# Editing an antibody Fv against the phosphocarrier protein HPr

Target, bacterial HPr: MIKQEITVSNQYGIHARPAALIAKTAGKFVADVWLEKDGVTVNAKSILNVMTLAADHGEKIRIGAQGDGEKQAVDELVLLFDSGFNENSPQKEQK

Starting Fv: VH: EVQLVESGAEVKKPGSSVKVSCKASGYTFNKYMMHWVRQAPGQGLEWMGGIIILLDYTYYAQKFQGRVTITADESTSTAYMELSSLRSEDTAVYYCARPESLEVIGLGVWGQGTTVTVSS VL: QSALTQPASVSGSLGQSVTISCTGTSSDVGNMLGISWYQQHPGKAPNLMIYETTRISGVSNRFSGSKSGNTASLTISGLQAEDEADYYCSSLTIDLIVVFGGGTKLTVL

Predicted starting complex, target first:
Amino acid sequence: MIKQEITVSNQYGIHARPAALIAKTAGKFVADVWLEKDGVTVNAKSILNVMTLAADHGEKIRIGAQGDGEKQAVDELVLLFDSGFNENSPQKEQK
Amino acid sequence: EVQLVESGAEVKKPGSSVKVSCKASGYTFNKYMMHWVRQAPGQGLEWMGGIIILLDYTYYAQKFQGRVTITADESTSTAYMELSSLRSEDTAVYYCARPESLEVIGLGVWGQGTTVTVSS
Amino acid sequence: QSALTQPASVSGSLGQSVTISCTGTSSDVGNMLGISWYQQHPGKAPNLMIYETTRISGVSNRFSGSKSGNTASLTISGLQAEDEADYYCSSLTIDLIVVFGGGTKLTVL
Repeated sequence: MIKQEITVSNQYGIHARPAALIAKTAGKFVADVWLEKDGVTVNAKSILNVMTLAADHGEKIRIGAQGDGEKQAVDELVLLFDSGFNENSPQKEQK
Repeated sequence: EVQLVESGAEVKKPGSSVKVSCKASGYTFNKYMMHWVRQAPGQGLEWMGGIIILLDYTYYAQKFQGRVTITADESTSTAYMELSSLRSEDTAVYYCARPESLEVIGLGVWGQGTTVTVSS
Repeated sequence: QSALTQPASVSGSLGQSVTISCTGTSSDVGNMLGISWYQQHPGKAPNLMIYETTRISGVSNRFSGSKSGNTASLTISGLQAEDEADYYCSSLTIDLIVVFGGGTKLTVL
């Protein structure tokens, strides 16, 4: 079991598109993958469950995983959160 | 015994509106998204839009934006799709469908289909 | 309108195997969640057969799904007359838009 705390960095928080990206990423792994906020735990592989977490910009959440691929799942989700779900990057940005 | 049961067939005139109902049973209604898919005679499947019932949040295919309204009534476990300004090319079978599960997001449960015929 | 391309038709003889392809561009596929496969007989609603490589409960093991690059494939082995139907691939995008392929008519010879 691996858990890691992260801060939601994108301006509009976890709405439909970030939730879909989280579910797509988590779904690659056999491990159980979840998100925690304020004592509430949601299945990270479910778009609808992730959206119910209602995490806004600047809020702290915990990413957890247990099972095959648990470390890679957490690492990839951390990178996804750190990227701000590409919502903080205007389409005109250079490589 | 998860079921989606749609309202009966409709015959409509051009320029009118149709509202199709989809009553769900055998599961917790607001746990899943609901989608609307149509199929014109001899044609493929065409997604119209969907609703995240728990959040009362709708998504529409660009083609139908402005003509389609999708709603849900949690008290009756019923979803609705209303299509306005009907034309002959809107003649089709209209399906409601929900995902197989929260993680298997393919549409595993379908209504029986509602035939809407638009003719003068 | 379709980011997923299927052949219009395929055919195979009883007892043989056929494969139906479903291809998108690299950029379109990168924005899609898993690929679904549906079977549709005339006058019936579509029936979900496979999500990615997972068969739906009750679906015969003659049906299998695979993926290579930007192409998903449905393979039907041991063809039976009842397999004659239309087959659709589909996916949900990260913007929650559903895309269907144009459909493939399977004829069993």

The site is mostly helical, formed by HPr Ala16 to Lys24 and Asn43 to around Met51. Heavy-chain CDR-H2 covers the target's hydrophobic Leu48 and Met51, while CDR-H3 reaches its Asn43 and Lys45. Light-chain CDR-L3 lies across HPr Ala16, Arg17, Ala20, Leu21 and Ile47, and the CDR-L1 backbone hydrogen-bonds to HPr Lys24.

Nothing here is measured: structures and effects on binding are all computed predictions. Numbering is sequential along each chain and follows no antibody scheme. Each design is built on, and compared with, the best so far, called the template.

## Design 1: heavy-chain Ile105→Tyr

Heavy-chain Ile105→Tyr is predicted to leave the Fv better able to bind HPr. The isoleucine, in CDR-H3, has no steady contact. Tyrosine rests against HPr Ile47 and hydrogen-bonds to the target backbone at Lys45 and Ile47, so a ring tipped with a hydroxyl seems to suit this mixed surface. The edit joins the template.

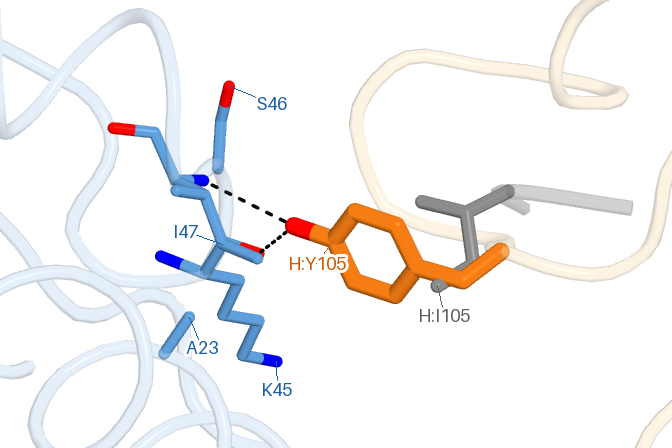
Heavy-chain Ile105→Tyr, with the old side chain gray, the new one orange, and HPr Ala23, Lys45, Ser46 and Ile47 blue. The close-ups each come from a single predicted structure, whose polar contacts are dashed; a bond that most other predictions lack is treated as absent in the text.

## Design 2: heavy-chain Thr58→Arg, light-chain Ile94→Asp

Heavy-chain Thr58→Arg with light-chain Ile94→Asp is computed to be strongly affinity-reducing, and the template stands. Heavy-chain position 58 has no steady contact either way. In CDR-L3, aspartate keeps HPr Leu21 but trades Arg17 and Ala20 for a salt bridge to Lys24, whose backbone partner shifts from light-chain Met32 to Leu92. A charge on a hydrophobic patch is the likely cost, though neither edit is isolated.

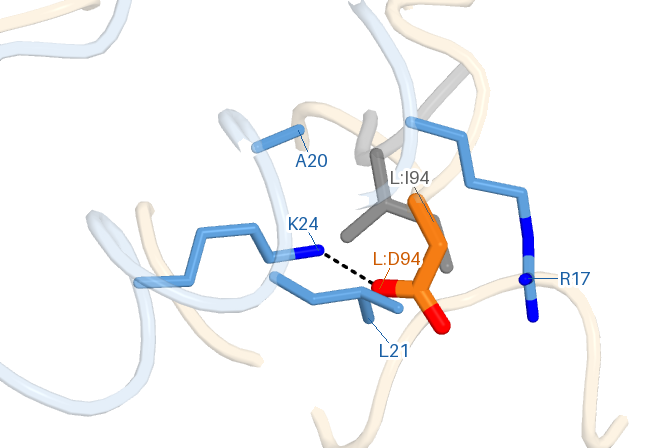
Light-chain Ile94→Asp beside HPr Arg17, Ala20, Leu21 and Lys24.

## Design 3: light-chain Met32→Tyr

With light-chain Met32→Tyr, the design is expected to roughly match the template, which stays. This CDR-L1 residue holds HPr Lys24 through its backbone in both versions, which probably explains the tolerance. Light-chain Leu33 loses touch with that lysine at no evident cost.

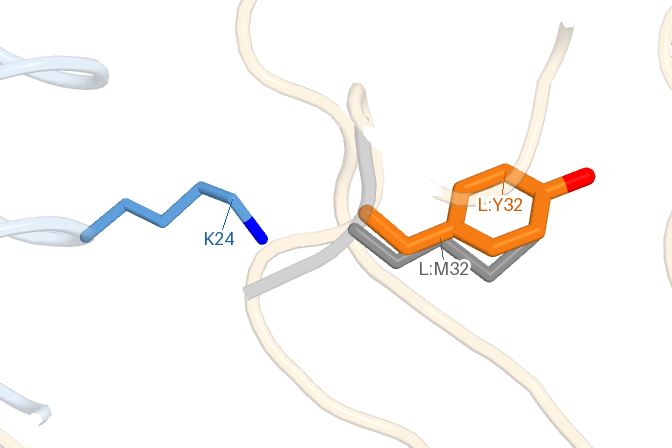
Light-chain Met32→Tyr beside HPr Lys24.

## Design 4: heavy-chain Tyr105→Val, light-chain Asp95→Leu

Heavy-chain Tyr105→Val and light-chain Asp95→Leu together loosen the modelled grip, and neither is kept. Valine forfeits the tyrosine's hydrogen bonds and its contact with HPr Ile47. Leucine, in CDR-L3, leans on HPr Arg17 but cannot reproduce the aspartate's salt bridge. Either loss could contribute.

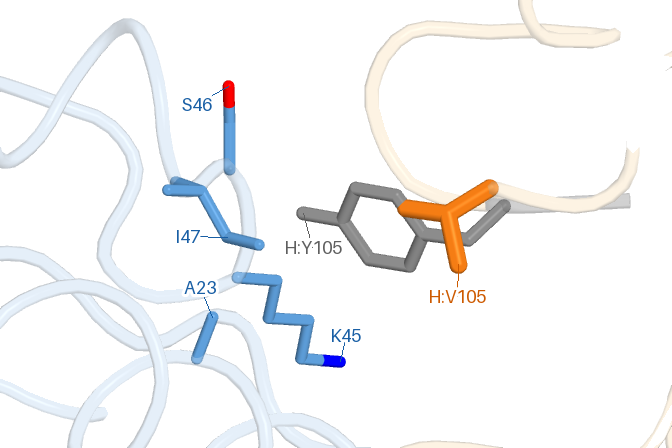
Heavy-chain Tyr105→Val with HPr Ala23, Lys45, Ser46 and Ile47.

## Design 5: light-chain Asp95→Asn

Light-chain Asp95→Asn is predicted to leave the Fv about as able to bind, so the template is unchanged. The salt bridge to HPr Arg17 gives way to a glancing contact. Apparently the bridge adds little overall, as is common when water competes for both charges.

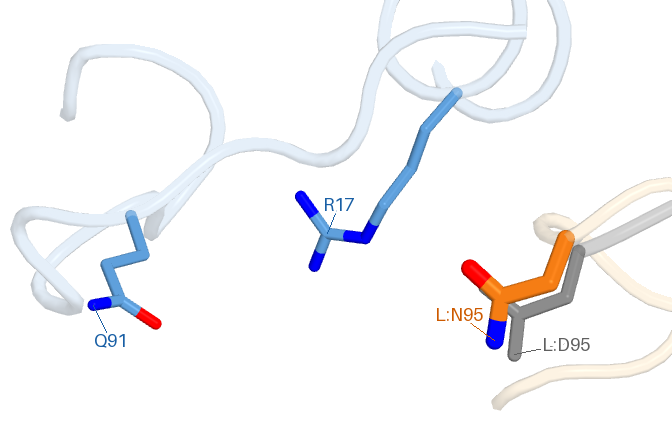
Light-chain Asp95→Asn with HPr Arg17 and Gln91.

## Design 6: heavy-chain Ile52→Glu

Heavy-chain Ile52→Glu sharply reduces computed affinity and is dropped. The CDR-H2 isoleucine nestles against HPr Leu48 and Met51, which glutamate only grazes. The likely penalty is lost hydrophobic packing, compounded by a carboxylate facing side chains that cannot pair with it.

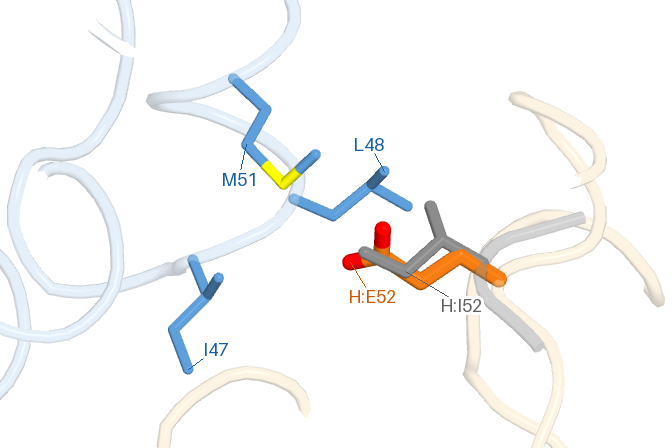
Heavy-chain Ile52→Glu beside HPr Ile47, Leu48 and Met51.

## Design 7: heavy-chain Leu102→Glu

With heavy-chain Leu102→Glu, the design is expected to outperform the template as a binder, and replaces it. The CDR-H3 leucine only brushes HPr Lys45 and Ser46; glutamate does likewise and also skims Asn49. Such faint contacts do not explain the gain, though an acid may be more at home beside this polar, lysine-bearing stretch.

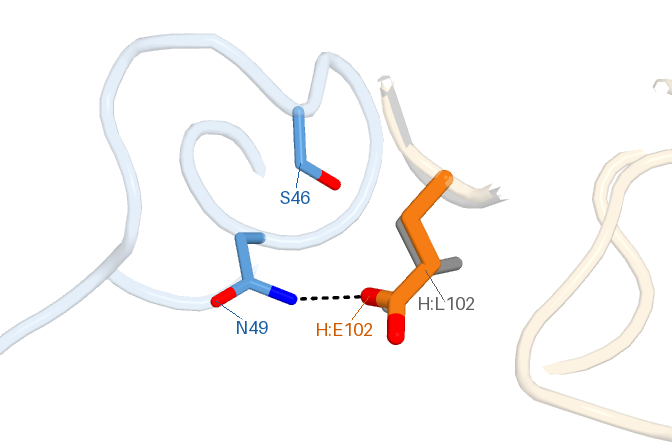
Heavy-chain Leu102→Glu near HPr Ser46 and Asn49.

## Design 8: light-chain Leu92→Phe

Light-chain Leu92→Phe loosens the predicted grip and is set aside. The ring, in CDR-L3, presses on HPr Ile47, which leucine hardly reaches, but light-chain Leu96 loses its own contact there. The extra bulk may displace a useful neighbour.

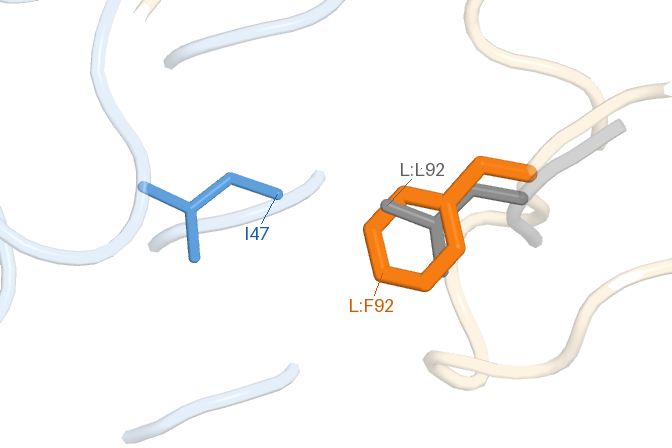
Light-chain Leu92→Phe beside HPr Ile47.

## Design 9: heavy-chain Lys31→Tyr

Heavy-chain Lys31→Tyr is predicted to leave the Fv less able to bind, so lysine stays. Both side chains merely graze HPr Leu48 from CDR-H1. Heavy-chain Leu54 replaces heavy-chain Met33 against that leucine, and heavy-chain Glu103 gains packing with HPr Asn43. These shifts do not clearly account for the loss.

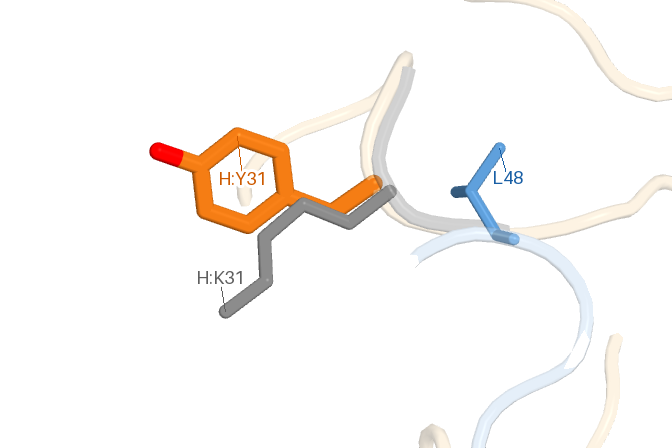
Heavy-chain Lys31→Tyr near HPr Leu48.

## Design 10: heavy-chain Lys31→Tyr and Tyr105→Val

The heavy-chain pair Lys31→Tyr and Tyr105→Val is computed to be strongly affinity-reducing and is dropped. Position 31 still only skims HPr Leu48, while valine loses the bonds to the target backbone and scarcely reaches HPr Ile47. The fall exceeds that of Lys31→Tyr alone, suggesting that removing the CDR-H3 tyrosine has its own cost.

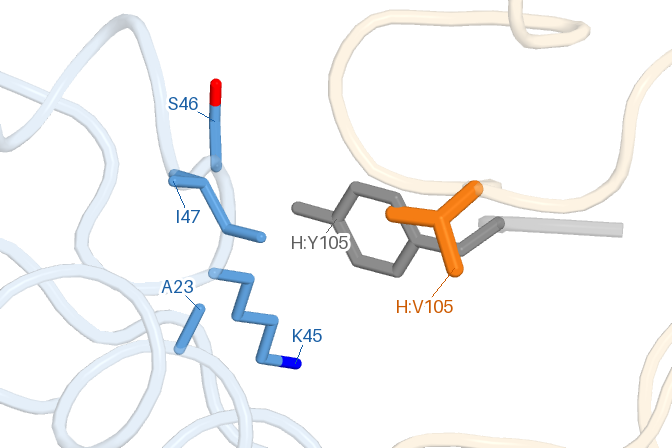
Heavy-chain Tyr105→Val near HPr Ala23, Lys45, Ser46 and Ile47.

## Design 11: heavy-chain Tyr105→Ile

If heavy-chain Tyr105→Ile goes ahead, the template is expected to be much the better binder, so tyrosine stays. Isoleucine makes no steady contact, and a new hydrogen bond from heavy-chain Glu102 to HPr Ser46 does not make up for the lost hold on HPr Lys45 and Ile47. This reversal isolates the tyrosine's contribution in the current template.

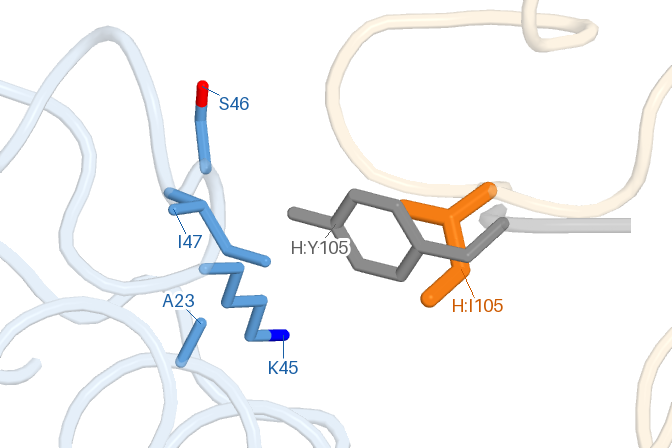
Heavy-chain Tyr105→Ile with HPr Ala23, Lys45, Ser46 and Ile47.

## Design 12: heavy-chain Leu55→Phe, light-chain Ile94→Val

Heavy-chain Leu55→Phe and light-chain Ile94→Val greatly tighten the modelled grip, and both enter the template. Phenylalanine, in CDR-H2, keeps the contact with HPr Met51 and extends to Thr52. Valine retains HPr Ala20 and Leu21 but releases Arg17. Meanwhile light-chain Leu96 settles against HPr Ala16, and heavy-chain Met33 leaves HPr Leu48. Broader coverage by the ring and an easier fit for CDR-L3 are both plausible, and the credit cannot be divided.

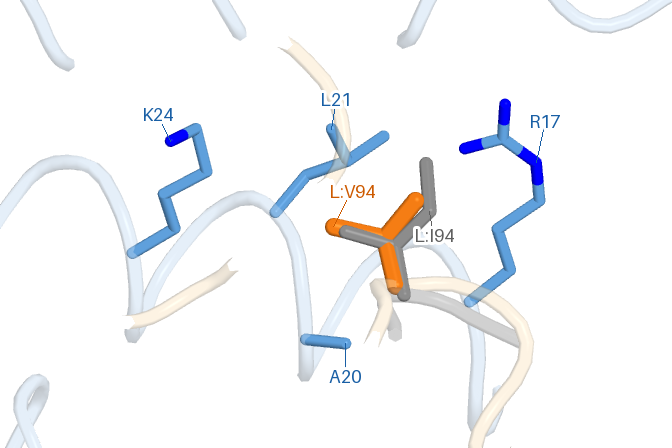
Light-chain Ile94→Val beside HPr Arg17, Ala20, Leu21 and Lys24.

## Design 13: heavy-chain Tyr59→Asn and Tyr105→Arg

Heavy-chain Tyr59→Asn with Tyr105→Arg is predicted to leave the Fv less able to bind, and neither is kept. Asparagine, in CDR-H2, loses the contact with HPr Gln94. Arginine hydrogen-bonds to the target backbone at Ala23 and Lys45 but gives up Ile47.

The neighbours shift too. Heavy-chain Tyr57 moves from HPr Met51 to Ala16, heavy-chain Glu102 engages HPr Ser46, and light-chain Leu33 and Val94 lose HPr Ile47 and Ala20, respectively. New polar contacts seem not to repay the lost packing, but neither edit can be singled out.

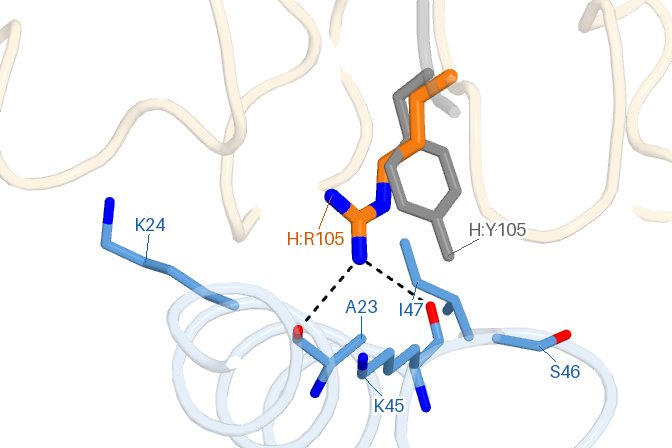
Heavy-chain Tyr105→Arg with HPr Ala23, Lys24, Lys45, Ser46 and Ile47.

## Design 14: light-chain Asp95→Gln

Light-chain Asp95→Gln is computed to be roughly affinity-neutral, and aspartate stays. Like asparagine, glutamine gives up the salt bridge and only brushes HPr Arg17, again suggesting that the charge is dispensable.

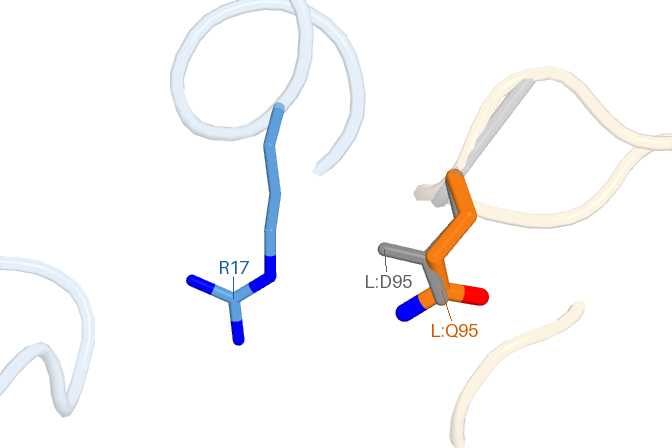
Light-chain Asp95→Gln beside HPr Arg17.

## Design 15: heavy-chain Phe55→Val

Against heavy-chain Phe55→Val, the template is expected to remain the better binder and is retained. Valine loses HPr Thr52 and hardly reaches Met51. Heavy-chain Tyr57 also leaves that methionine and light-chain Leu96 leaves HPr Ala16, although heavy-chain Met33 regains HPr Leu48. The position appears to need reach as well as hydrophobicity.

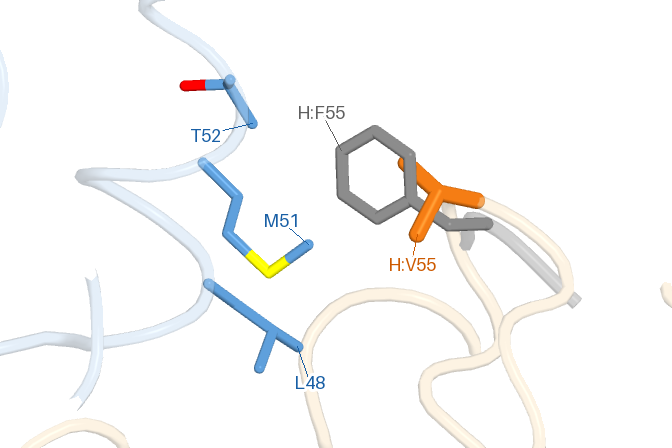
Heavy-chain Phe55→Val near HPr Leu48, Met51 and Thr52.

## Design 16: heavy-chain Phe55→Val, light-chain Asp95→Trp

Heavy-chain Phe55→Val plus light-chain Asp95→Trp greatly loosens the predicted grip, and both are dropped. The packing losses seen with valine alone recur, while tryptophan lies against HPr Arg17 in place of the salt bridge. The steeper fall points to an added cost from tryptophan. Since neutral amides are tolerated here, its bulk or hydrophobicity is a likelier cause than the missing charge.

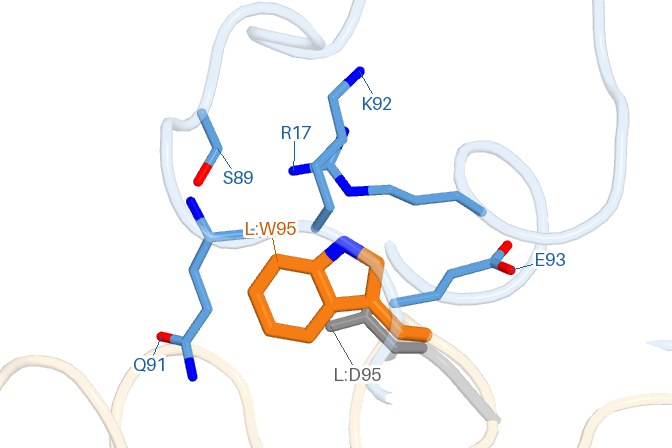
Light-chain Asp95→Trp with HPr Arg17, Ser89, Gln91, Lys92 and Glu93.

## Design 17: heavy-chain Glu103→Leu

Heavy-chain Glu103→Leu is predicted to leave the Fv about as able to bind, so the template stands. This CDR-H3 position loses its hydrogen bond to HPr Asn43, stays against Lys45 and adds contact with Ser46. The extra packing may offset the lost bond.

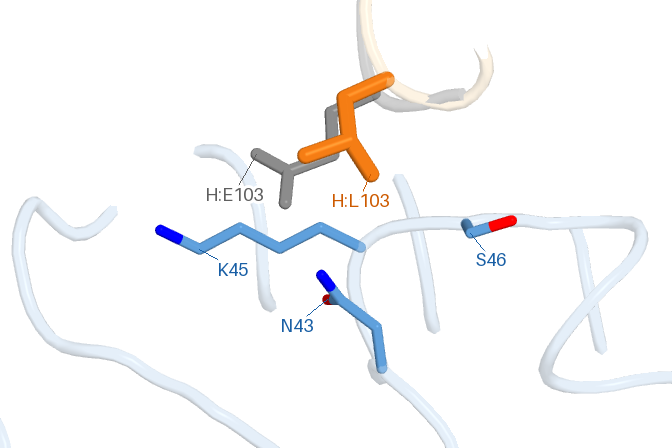
Heavy-chain Glu103→Leu beside HPr Asn43, Lys45 and Ser46.

## Design 18: heavy-chain Asp56→Glu

Heavy-chain Asp56→Glu is computed to be essentially affinity-neutral and is not carried forward. Neither acid makes steady contact with HPr from this CDR-H2 position, so lengthening the side chain presumably changes little at the interface.

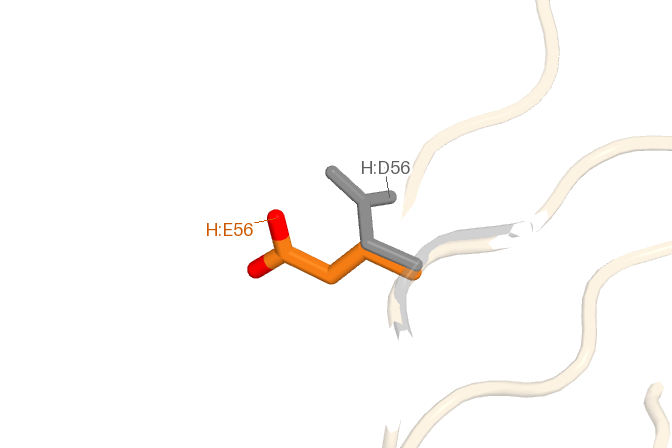
Heavy-chain Asp56→Glu, with no HPr residue close enough to be drawn.

## The best design

Design 12 is the best overall and is predicted to bind far better than the starting Fv. It carries heavy-chain Leu55→Phe, Leu102→Glu and Ile105→Tyr, together with light-chain Ile94→Val.

Final Fv: VH: EVQLVESGAEVKKPGSSVKVSCKASGYTFNKYMMHWVRQAPGQGLEWMGGIIILFDYTYYAQKFQGRVTITADESTSTAYMELSSLRSEDTAVYYCARPESEEVYGLGVWGQGTTVTVSS VL: QSALTQPASVSGSLGQSVTISCTGTSSDVGNMLGISWYQQHPGKAPNLMIYETTRISGVSNRFSGSKSGNTASLTISGLQAEDEADYYCSSLTVDLIVVFGGGTKLTVL

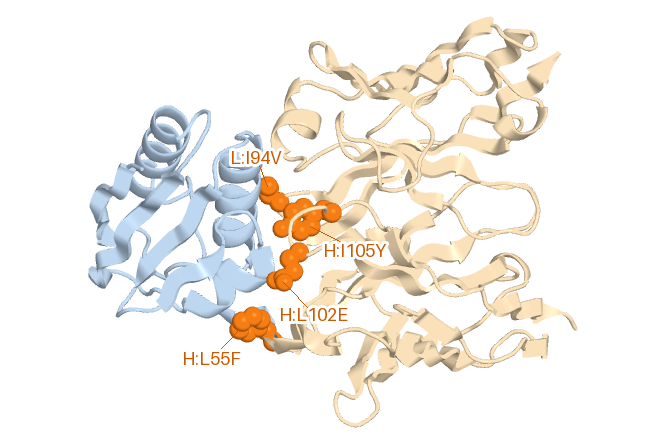
The final complex, with HPr pale blue, the Fv pale orange, and side chains that differ from the start as orange spheres.

## What HPr wants from a binder

The predictions favor tyrosine at heavy-chain 105, where it both covers HPr Ile47 and hydrogen-bonds to the target backbone. They also favor hydrophobic cover for HPr Leu48, Met51 and Thr52, supplied by heavy-chain Ile52 and a large side chain such as phenylalanine at heavy-chain 55. Heavy-chain Tyr57 and Tyr59 extend this face to HPr Gln94, though neither is tested alone. Near the polar Lys45 and Ser46 of HPr, glutamate is preferred to leucine at heavy-chain 102, while either serves at 103.

On the other side, the favored arrangement has a compact hydrophobic residue at light-chain 94 against HPr Ala20 and Leu21, supported by light-chain Leu33 and Leu96. Light-chain 32 binds through its backbone and accepts methionine or tyrosine. Light-chain 95 does well with a modest polar side chain, acidic or neutral.

The predictions argue against an acid at heavy-chain 52 and, less certainly, at light-chain 94. They also disfavor valine at heavy-chain 55, valine or isoleucine at heavy-chain 105, and the aromatic replacements tried at heavy-chain 31, light-chain 92 and probably light-chain 95. Added bulk seems to pay where it reaches more of the target without displacing a neighbour.